The target was bacterial deoxyuridine 5'-triphosphate nucleotidohydrolase.

Target sequence: MSTLRLLRLPHAEGLALPAYETAGSAGLDLRAAVAEDAPLTLEPGARALVPTGLQIALDPGWEAQVRPRSGLALKHGVTCLNTPGTIDSDYRGEVGVILVNLGQAPFVIRRGERIAQMVVAAVAQATVVEVQTLDETARGAGGFGSTGR

Starting minibinder, the first template: RFSEDDEMEYYMDLFQAMRRGEASRREARRFVRWLERRLGDEEAPFLAEEVMRQYEEALAANQ

The predicted pose of the binder on its target:
Amino acid sequence: MSTLRLLRLPHAEGLALPAYETAGSAGLDLRAAVAEDAPLTLEPGARALVPTGLQIALDPGWEAQVRPRSGLALKHGVTCLNTPGTIDSDYRGEVGVILVNLGQAPFVIRRGERIAQMVVAAVAQATVVEVQTLDETARGAGGFGSTGR
Amino acid sequence: RFSEDDEMEYYMDLFQAMRRGEASRREARRFVRWLERRLGDEEAPFLAEEVMRQYEEALAANQ
């Protein structure tokens, strides 16, 4: 089990911390840390980087992934397009969410809006070894019966 | 060579052209494949289908 350490930046003061919605949830909700009197309107076809007001620290061997909330996609056509969505264990910048509106109506992002989820997952580094051949497998033998070229 | 901001800008401009019915079908498929590479398995089918439906409607509206 990993510990996720969170640092709240000033613009996130008063927001609920990320939490799992249920015991079976794969991800933590991330909330928009925009000012209460300055919501972001995301017009159809527009994108915006939405701050979460959080920095994180993960144990080595763990990563965080920013993923869309399916409810936003289904109801509003709004999703997140973070590239590649991976937060390495030693990243200390603010967690940000790139939202895009692929729907047909404006979407207003208000302070505290749940805009993405963050999934914490174990990740292994492999030892890289160059080889000259690879073992055959039942799948591999079946996949390479073509004429080639 | 594109930075991530340049790539995003290109595809968002392409989406705006699709919304106006001014993108080719080849361009629309290019956008959808770019979108699918960035999405998870849960929402990719829904959004791809929705984007293509909007595009087809926009094409029809330009006739």

All structures and binding outcomes here were predicted by computation, and none was checked by experiment.

The first candidate changed the binder's leucine 35 to isoleucine, arginine 38 to leucine and leucine 47 to glycine. On the target, Leu35 had touched Leu102, Arg38 had hydrogen-bonded to Thr83 and the Leu81 backbone, and Leu47 had covered Ala73, Gly77 and Thr79. Predicted affinity was far lower, and no reliable pose emerged. Lost hydrogen bonds, lost packing and a helix-loosening glycine could all have contributed.

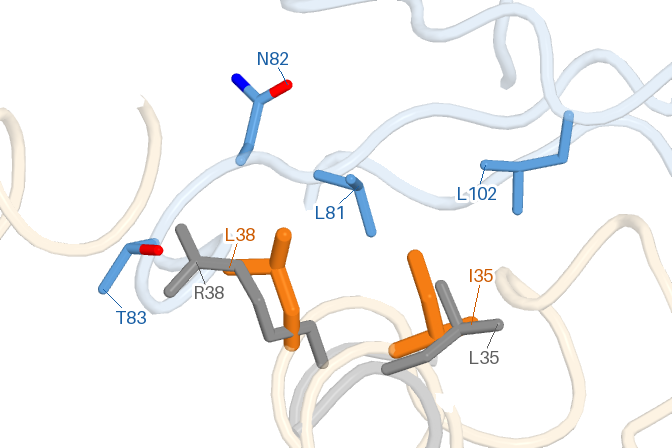
Arginine 38 to leucine and leucine 35 to isoleucine on the template's pose near target Leu81, Thr83 and Leu102, with old side chains gray, new ones orange and target residues blue. Here and below, any dashes link polar atoms that lie close in one sampled model; the discussion ignores those that don't recur across predictions.

Next came methionine 8 to glutamine, glutamate 9 to alanine and glutamine 54 to threonine. Met8 had rested on target Arg47 and Leu81, Glu9 had grazed Arg47, and Gln54 had touched Gln104 while hydrogen-bonding to the Leu102 backbone. This was a poorer predicted binder. Gln8 bonded to the target's Leu81 backbone and Thr54 to Gln104, apparently too little to repay the lost packing and backbone bond.

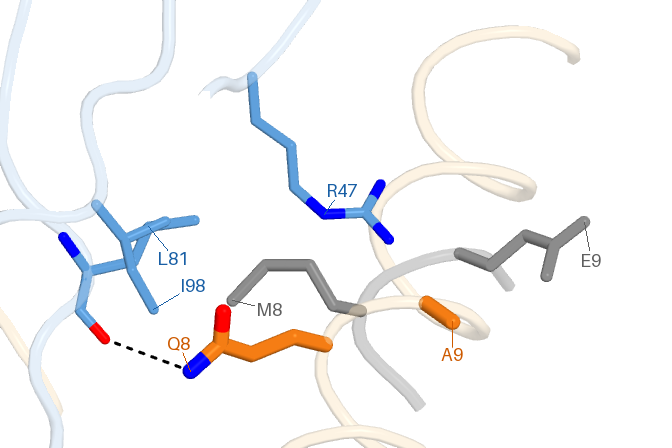
Methionine 8 to glutamine and glutamate 9 to alanine, with target Arg47, Leu81 and Ile98.

The third candidate carried glutamate 4 to asparagine, methionine 12 to valine and glutamine 54 to glutamate. Glu4 had met target Thr83, Met12 Val100, and Gln54 Leu102 and Gln104. Predicted binding was reduced. The pose shifted, Val12 touched target Gly45 and Val100, Asn4 found no steady partner, and Glu54 lacked the backbone bond, plausibly because a carboxylate cannot donate one.

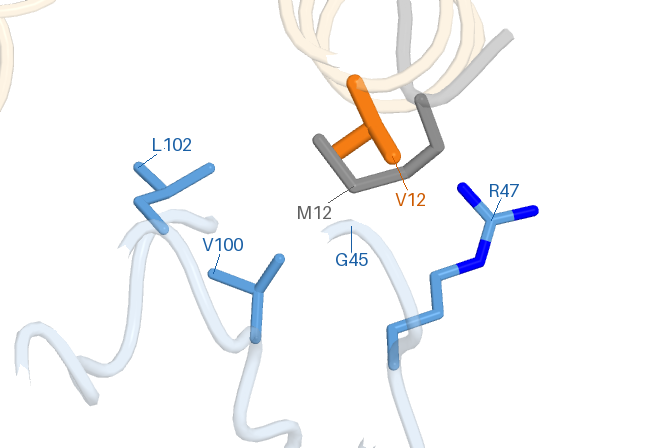
Methionine 12 to valine, with target Gly45, Arg47, Val100 and Leu102.

Phenylalanine 31 to leucine, leucine 39 to methionine and leucine 47 to lysine followed. Phe31 had brushed target Leu102, and both leucines had leaned on Thr79, with Leu47 also reaching Ala73 and Gly77. The calculation strongly disfavored this candidate and could not place it confidently. Burying lysine's charge was a likely cost, although it was not tested alone.

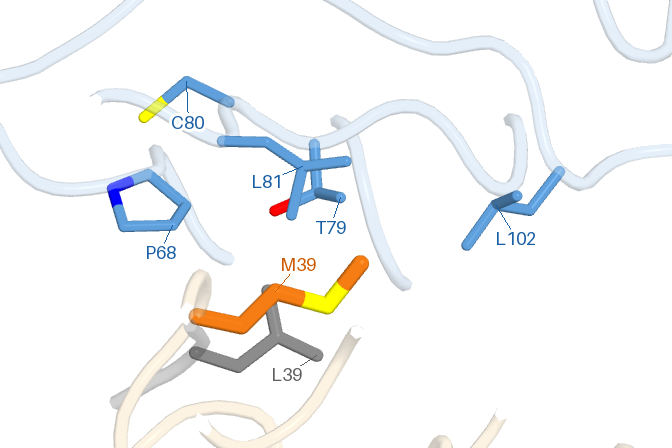
Leucine 39 to methionine on the template's pose, near target Thr79, Cys80 and Leu81.

The fifth candidate combined phenylalanine 15 to proline, glutamine 16 to leucine and glutamate 42 to lysine. Phe15 had lain against target Gly45 and Leu102, Gln16 against Gly45, and Glu42 had scarcely reached Ser70. It was expected to be a much weaker binder, and its placement was uncertain. Proline may have distorted the first helix besides removing an aromatic contact.

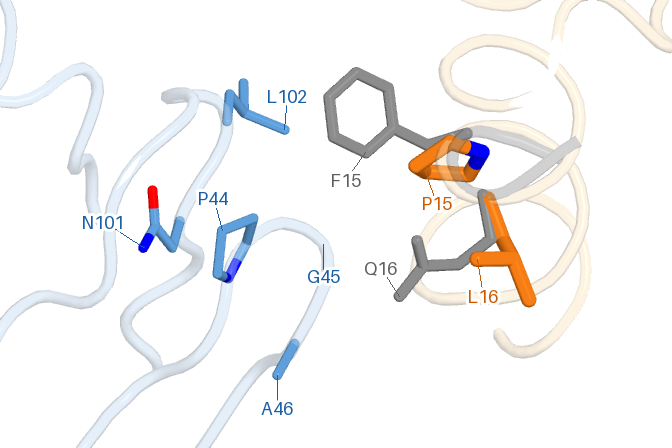
Phenylalanine 15 to proline and glutamine 16 to leucine on the template's pose, near target Gly45 and Leu102.

Leucine 35 to phenylalanine was then joined with glutamate 43 to lysine and glutamate 57 to aspartate. The old residues had contacted target Leu102, Pro68 and, faintly, Gln104, respectively. Predicted binding was greatly reduced. Without a dependable pose, the contacts offered no explanation, though crowding by the ring and the charge reversal were both possibilities.

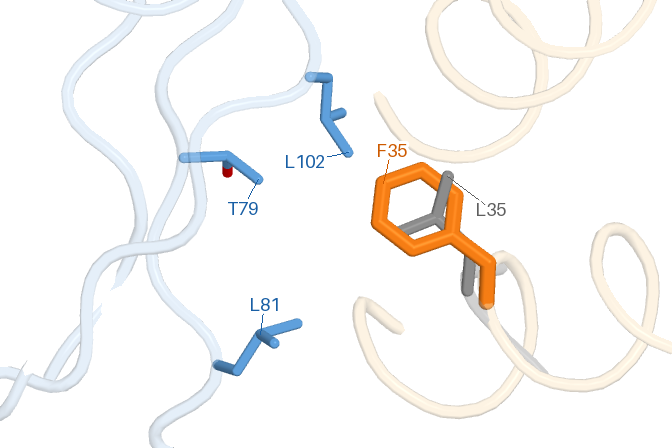
Leucine 35 to phenylalanine, with target Thr79, Leu81 and Leu102.

The seventh candidate changed glutamate 9 to aspartate, tyrosine 10 to arginine and arginine 38 to glutamine. Glu9 had skimmed target Arg47, Tyr10 had lacked a steady partner, and Arg38 had bonded to Leu81 and Thr83. Predicted binding was essentially unchanged, and the template stayed. Asp9 formed a salt bridge with target Arg47, while Gln38 touched Leu81 without the hydrogen bonds, so gain and loss may have cancelled.

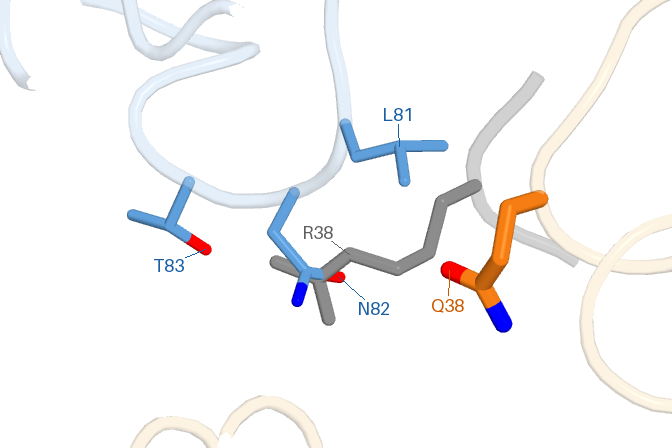
Arginine 38 to glutamine, with target Leu81, Asn82 and Thr83.

Another candidate brought together phenylalanine 15 to tyrosine, glutamine 16 to leucine and glutamate 43 to glutamine. Phe15 and Gln16 had shared target Gly45, Phe15 also meeting Leu102, and Glu43 had touched Pro68. It was a far poorer predicted binder. No trustworthy pose resulted; perhaps the tyrosine hydroxyl fitted badly, but the other substitutions could have shared the blame.

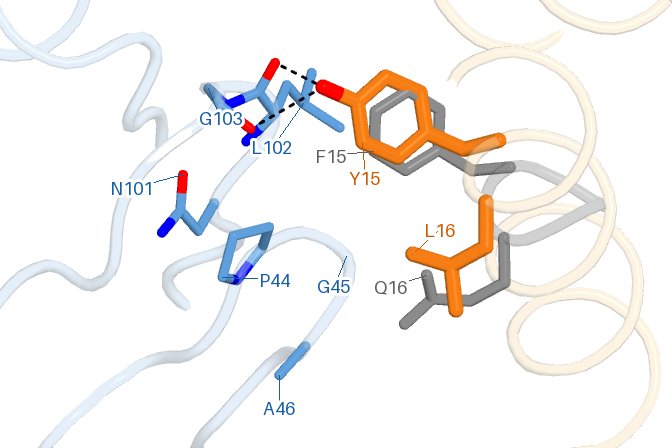
Phenylalanine 15 to tyrosine and glutamine 16 to leucine, with target Pro44, Gly45 and Leu102.

Glutamate 9 to aspartate and arginine 38 to glutamine returned, now with glutamate 43 to isoleucine. On the target, Glu9 had lain near Arg47, Arg38 on Leu81 and Thr83, and Glu43 on Pro68. Predicted affinity was higher, and this became the template. Asp9 and Gln38 behaved as before, while Ile43 spread across target Pro68, Ser70 and Ala73. Since the shared pair had been neutral alongside Arg10, the likeliest source of the gain was isoleucine's fit to this uncharged patch.

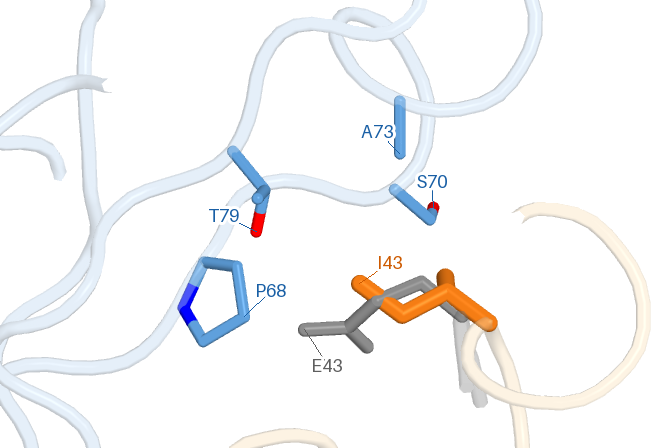
Glutamate 43 to isoleucine, with target Pro68, Ser70 and Ala73.

The tenth candidate introduced arginine 25 to glutamate, tryptophan 34 to tyrosine and glutamate 50 to methionine. Arg25 had made no lasting contact, Trp34 had touched target Leu81, and Glu50 had grazed Gln104. The calculation favored it, and all three were carried forward. Tyr34 kept target Leu81, Met50 settled on Gly77, Met12 reached Leu102, and Gln38 bonded to the Leu81 backbone. Methionine plausibly suited the backbone that glycine leaves exposed, though its share was not isolated.

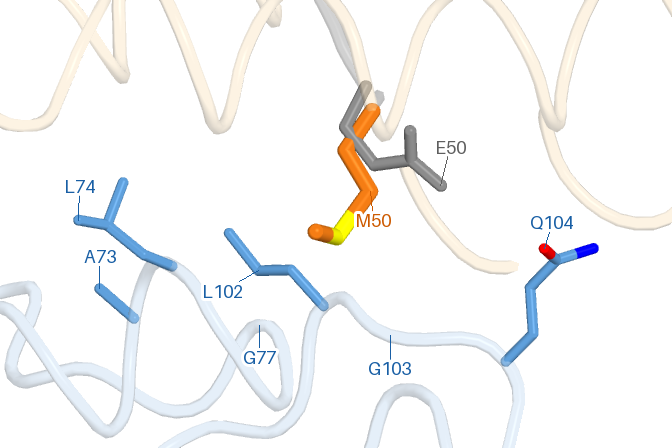
Glutamate 50 to methionine, with target Leu74, Gly77 and Gln104.

Aspartate 5 to alanine, leucine 39 to glutamine and leucine 47 to phenylalanine came next. Asp5 had brushed target Ile98, Leu39 now lay on Leu81, and Leu47 on Ala73, Gly77 and Thr79. Predicted affinity was lower. Gln39 hydrogen-bonded to target Thr79 and Cys80, and Phe47 added Leu102, but the binder's Met12 lost Leu102 and its Glu57 lost a bond to Gln104. The new contacts may not have repaid the cost of burying an amide and a larger side chain.

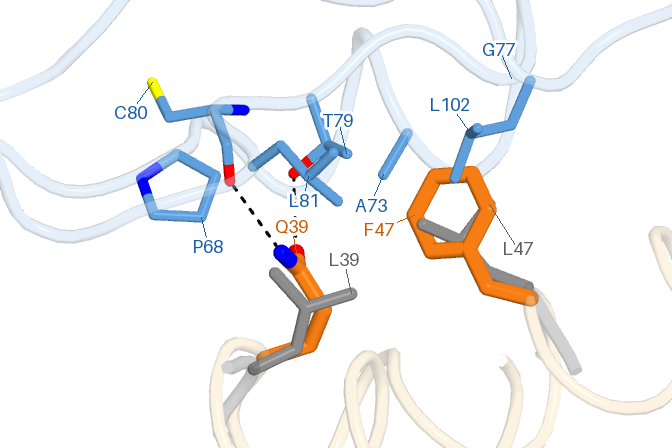
Leucine 47 to phenylalanine and leucine 39 to glutamine, with target Ala73, Thr79, Cys80 and Leu102.

The twelfth candidate changed arginine 19 to tryptophan, phenylalanine 46 to tryptophan and valine 51 to isoleucine, at positions touching target Pro44, Leu74 and Leu102, respectively. Predicted binding was sharply reduced, leaving no credible pose. All three side chains had grown, so crowding was a reasonable guess.

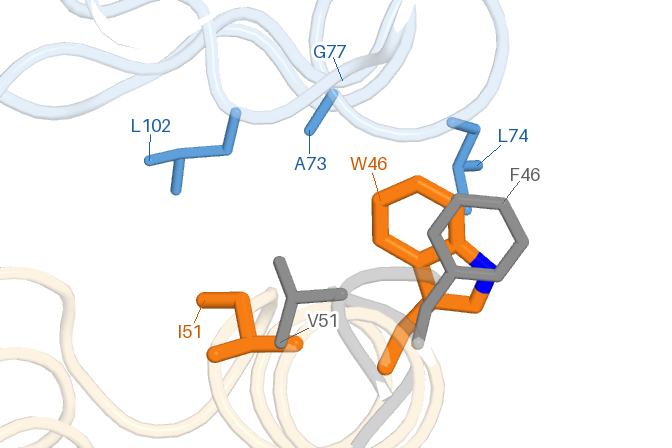
Phenylalanine 46 to tryptophan and valine 51 to isoleucine, with target Leu74 and Leu102.

Phenylalanine 15 to leucine was tried with glutamine 38 to threonine and phenylalanine 46 to arginine. Phe15 had covered target Gly45 and Leu102, Gln38 had bonded to Leu81, and Phe46 had rested on Leu74. The candidate was expected to be a weaker binder. Each replacement kept those neighbors, but Thr38 lacked the hydrogen bond, and the binder's Met12 and Gln16 lost target Gly45, suggesting a less snug first helix.

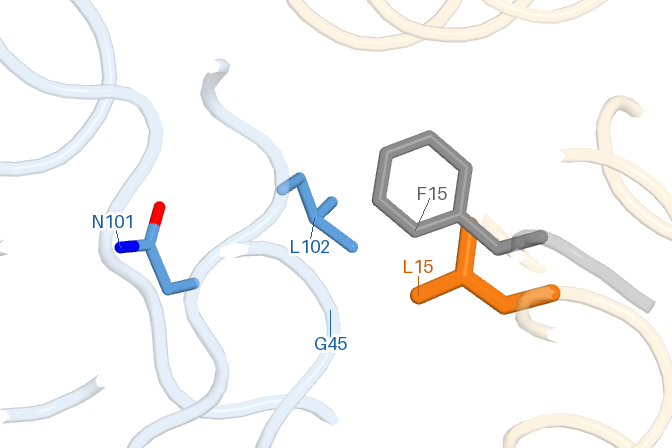
Phenylalanine 15 to leucine, with target Gly45, Asn101 and Leu102.

The next substitutions were glutamine 38 to methionine, alanine 44 to glycine and phenylalanine 46 to valine. Gln38 had engaged target Leu81 and Phe46 Leu74, whereas the binder's Ala44 had no steady contact. Predicted affinity was about the same, so the template was retained. Met38 touched target Asn82 and Val46 still reached Leu74, implying that this contact did not require a ring.

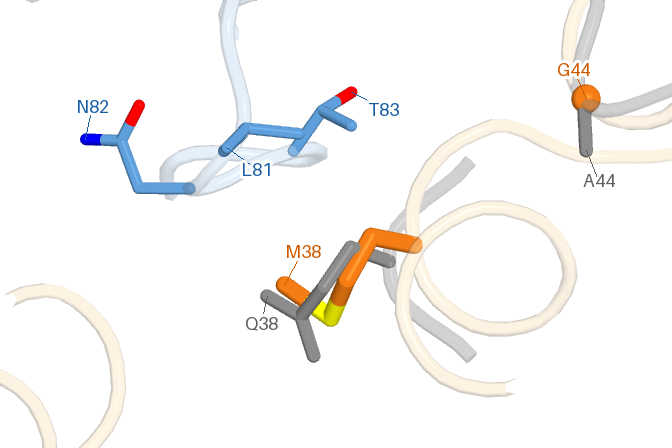
Glutamine 38 to methionine and alanine 44 to glycine, with target Leu81, Asn82 and Thr83.

The fifteenth candidate carried aspartate 5 to asparagine, glutamine 16 to lysine and glutamine 54 to glutamate. Asp5 had skimmed target Ile98, Gln16 had touched Gly45, and Gln54 had bonded to the Leu102 backbone. It was disfavored by the calculation. Asn5 met target Arg47 and Lys16 kept Gly45, but Glu54 merely leaned on Gln104. Each replacement of Gln54 had now lost the backbone bond in a poorer predicted binder, which suggested that the bond mattered.

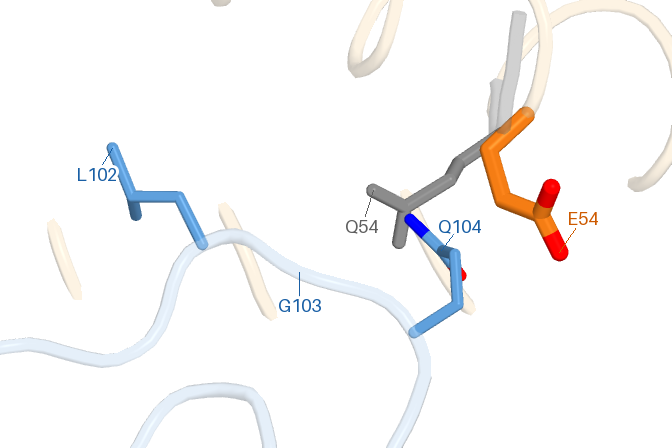
Glutamine 54 to glutamate, with target Leu102, Gly103 and Gln104.

Glutamate 4 to leucine, phenylalanine 15 to tryptophan and glutamine 16 to leucine followed. Glu4 had only grazed target Asn82, while Phe15 had lain on Gly45 and Leu102, and Gln16 on Gly45. This was a poorer predicted binder. Trp15 extended to target Pro44, but neither leucine held a contact, so their nonpolar surface probably went unused.

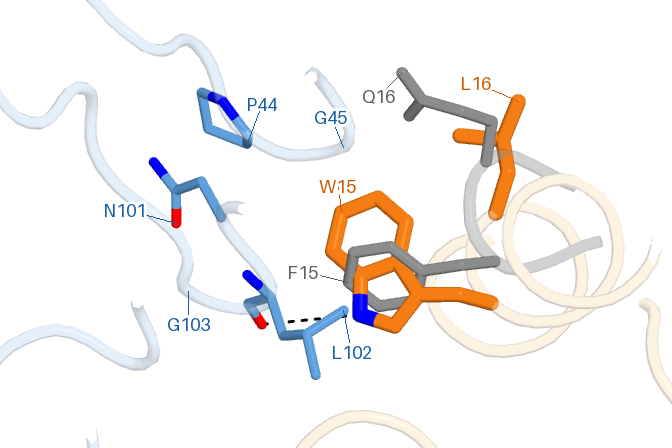
Phenylalanine 15 to tryptophan and glutamine 16 to leucine, with target Pro44, Gly45 and Leu102.

The seventeenth candidate combined glutamate 4 to phenylalanine, glutamine 16 to arginine and phenylalanine 46 to valine. Their predecessors had lightly touched target Asn82 and rested on Gly45 and Leu74, respectively. Predicted binding was improved, making this the template. Phe4 lay against target Asn82 and Ile98, Arg16 hydrogen-bonded to the Gly45 backbone, and Val46 kept Leu74. The broad ring and the long hydrogen-bond donor could each have helped, but their effects were not separated.

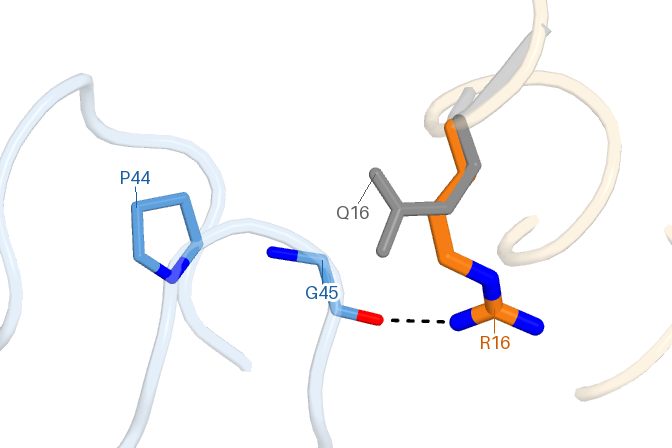
Glutamine 16 to arginine, with target Pro44 and Gly45.

Then came aspartate 9 to tyrosine, phenylalanine 31 to tyrosine and methionine 50 to tyrosine. Asp9 had paired with target Arg47, Phe31 had touched Leu102, and Met50 had covered Gly77. Predicted affinity was much lower, and no pose was convincing. Removing the salt bridge and forcing hydroxyl-bearing rings into packed sites were both plausible causes.

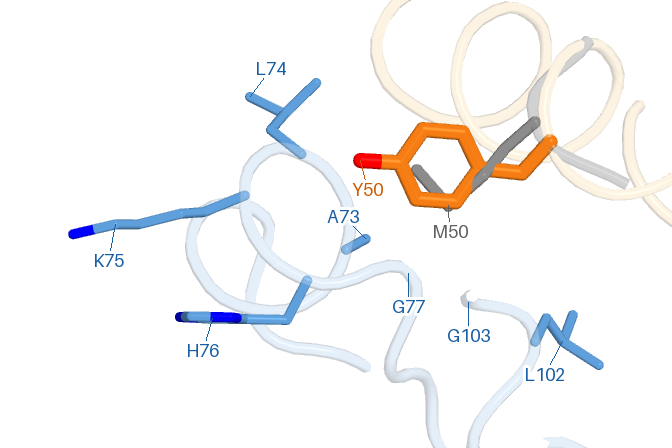
Methionine 50 to tyrosine, with target Ala73, Leu74 and Gly77.

The nineteenth candidate changed leucine 35 to serine, glutamine 38 to alanine and methionine 50 to histidine. Leu35 had brushed target Leu81 and Leu102, Gln38 had touched Leu81 and now bonded to Thr83, and Met50 had lain on Gly77. The calculation strongly disfavored it. His50 kept target Gly77 and bonded to the backbone of Ala73 and Leu74, while Ala38 kept only Leu81. Losing the Thr83 bonds may have hurt, and serine may have loosened the binder's core, but the contacts did not fully explain so large a drop.

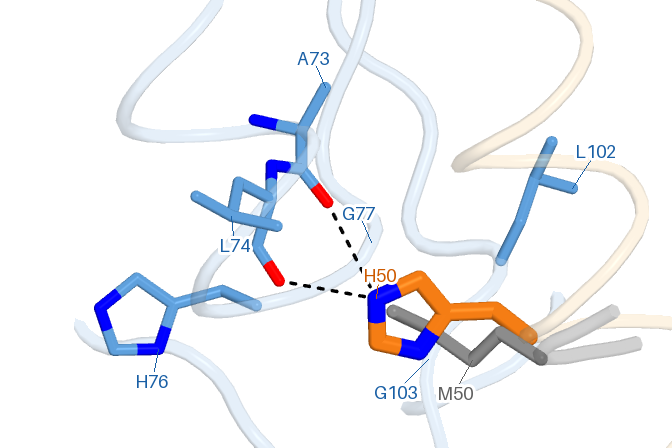
Methionine 50 to histidine, with target Ala73, Leu74 and Gly77.

The best design overall was the seventeenth candidate, a far better predicted binder than the starting one, with a confidently modelled interface. It had accumulated Phe4, Asp9, Arg16, Glu25, Tyr34, Gln38, Ile43, Val46 and Met50.

Final sequence: RFSFDDEMDYYMDLFRAMRRGEASEREARRFVRYLERQLGDEIAPVLAEMVMRQYEEALAANQ

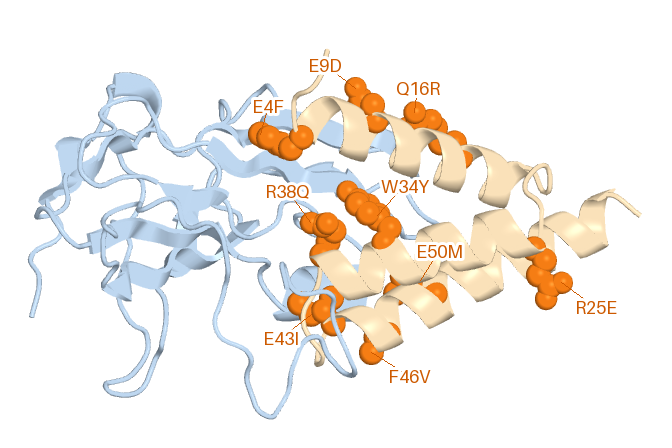
The final complex, with the target pale blue, the binder pale orange and side chains that differ from the start as orange spheres.

The predictions favored a binder that covered this largely uncharged site with well-fitted nonpolar side chains. From the first helix, Phe4 and Met8 met target Ile98, while Met12 and Phe15 covered Gly45 and Leu102, the latter shared with the binder's Phe31. Leu39 rested on target Leu81. From the third helix, the aliphatic Ile43, Val46, Leu47 and Met50 spanned target Pro68, Ala73, Leu74, Gly77 and Thr79.

Polar residues were favored where they had a definite partner on the target: acids at binder positions 5 and 9 for Arg47, arginine at 16 for the Gly45 backbone, and glutamine at 54 for the Leu102 backbone. Glutamine at 38 bonded to target Thr83, although methionine was tolerated there in one combination.

Because substitutions came in groups, the warnings applied to combinations. The calculation disfavored every candidate that replaced the binder's Phe15, Leu35, Leu47 or Gln54, as well as those that crowded in several tryptophans or tyrosines. New hydrogen bonds did not raise predicted affinity when they came from polar replacements for the binder's Met8, Leu39 or Met50.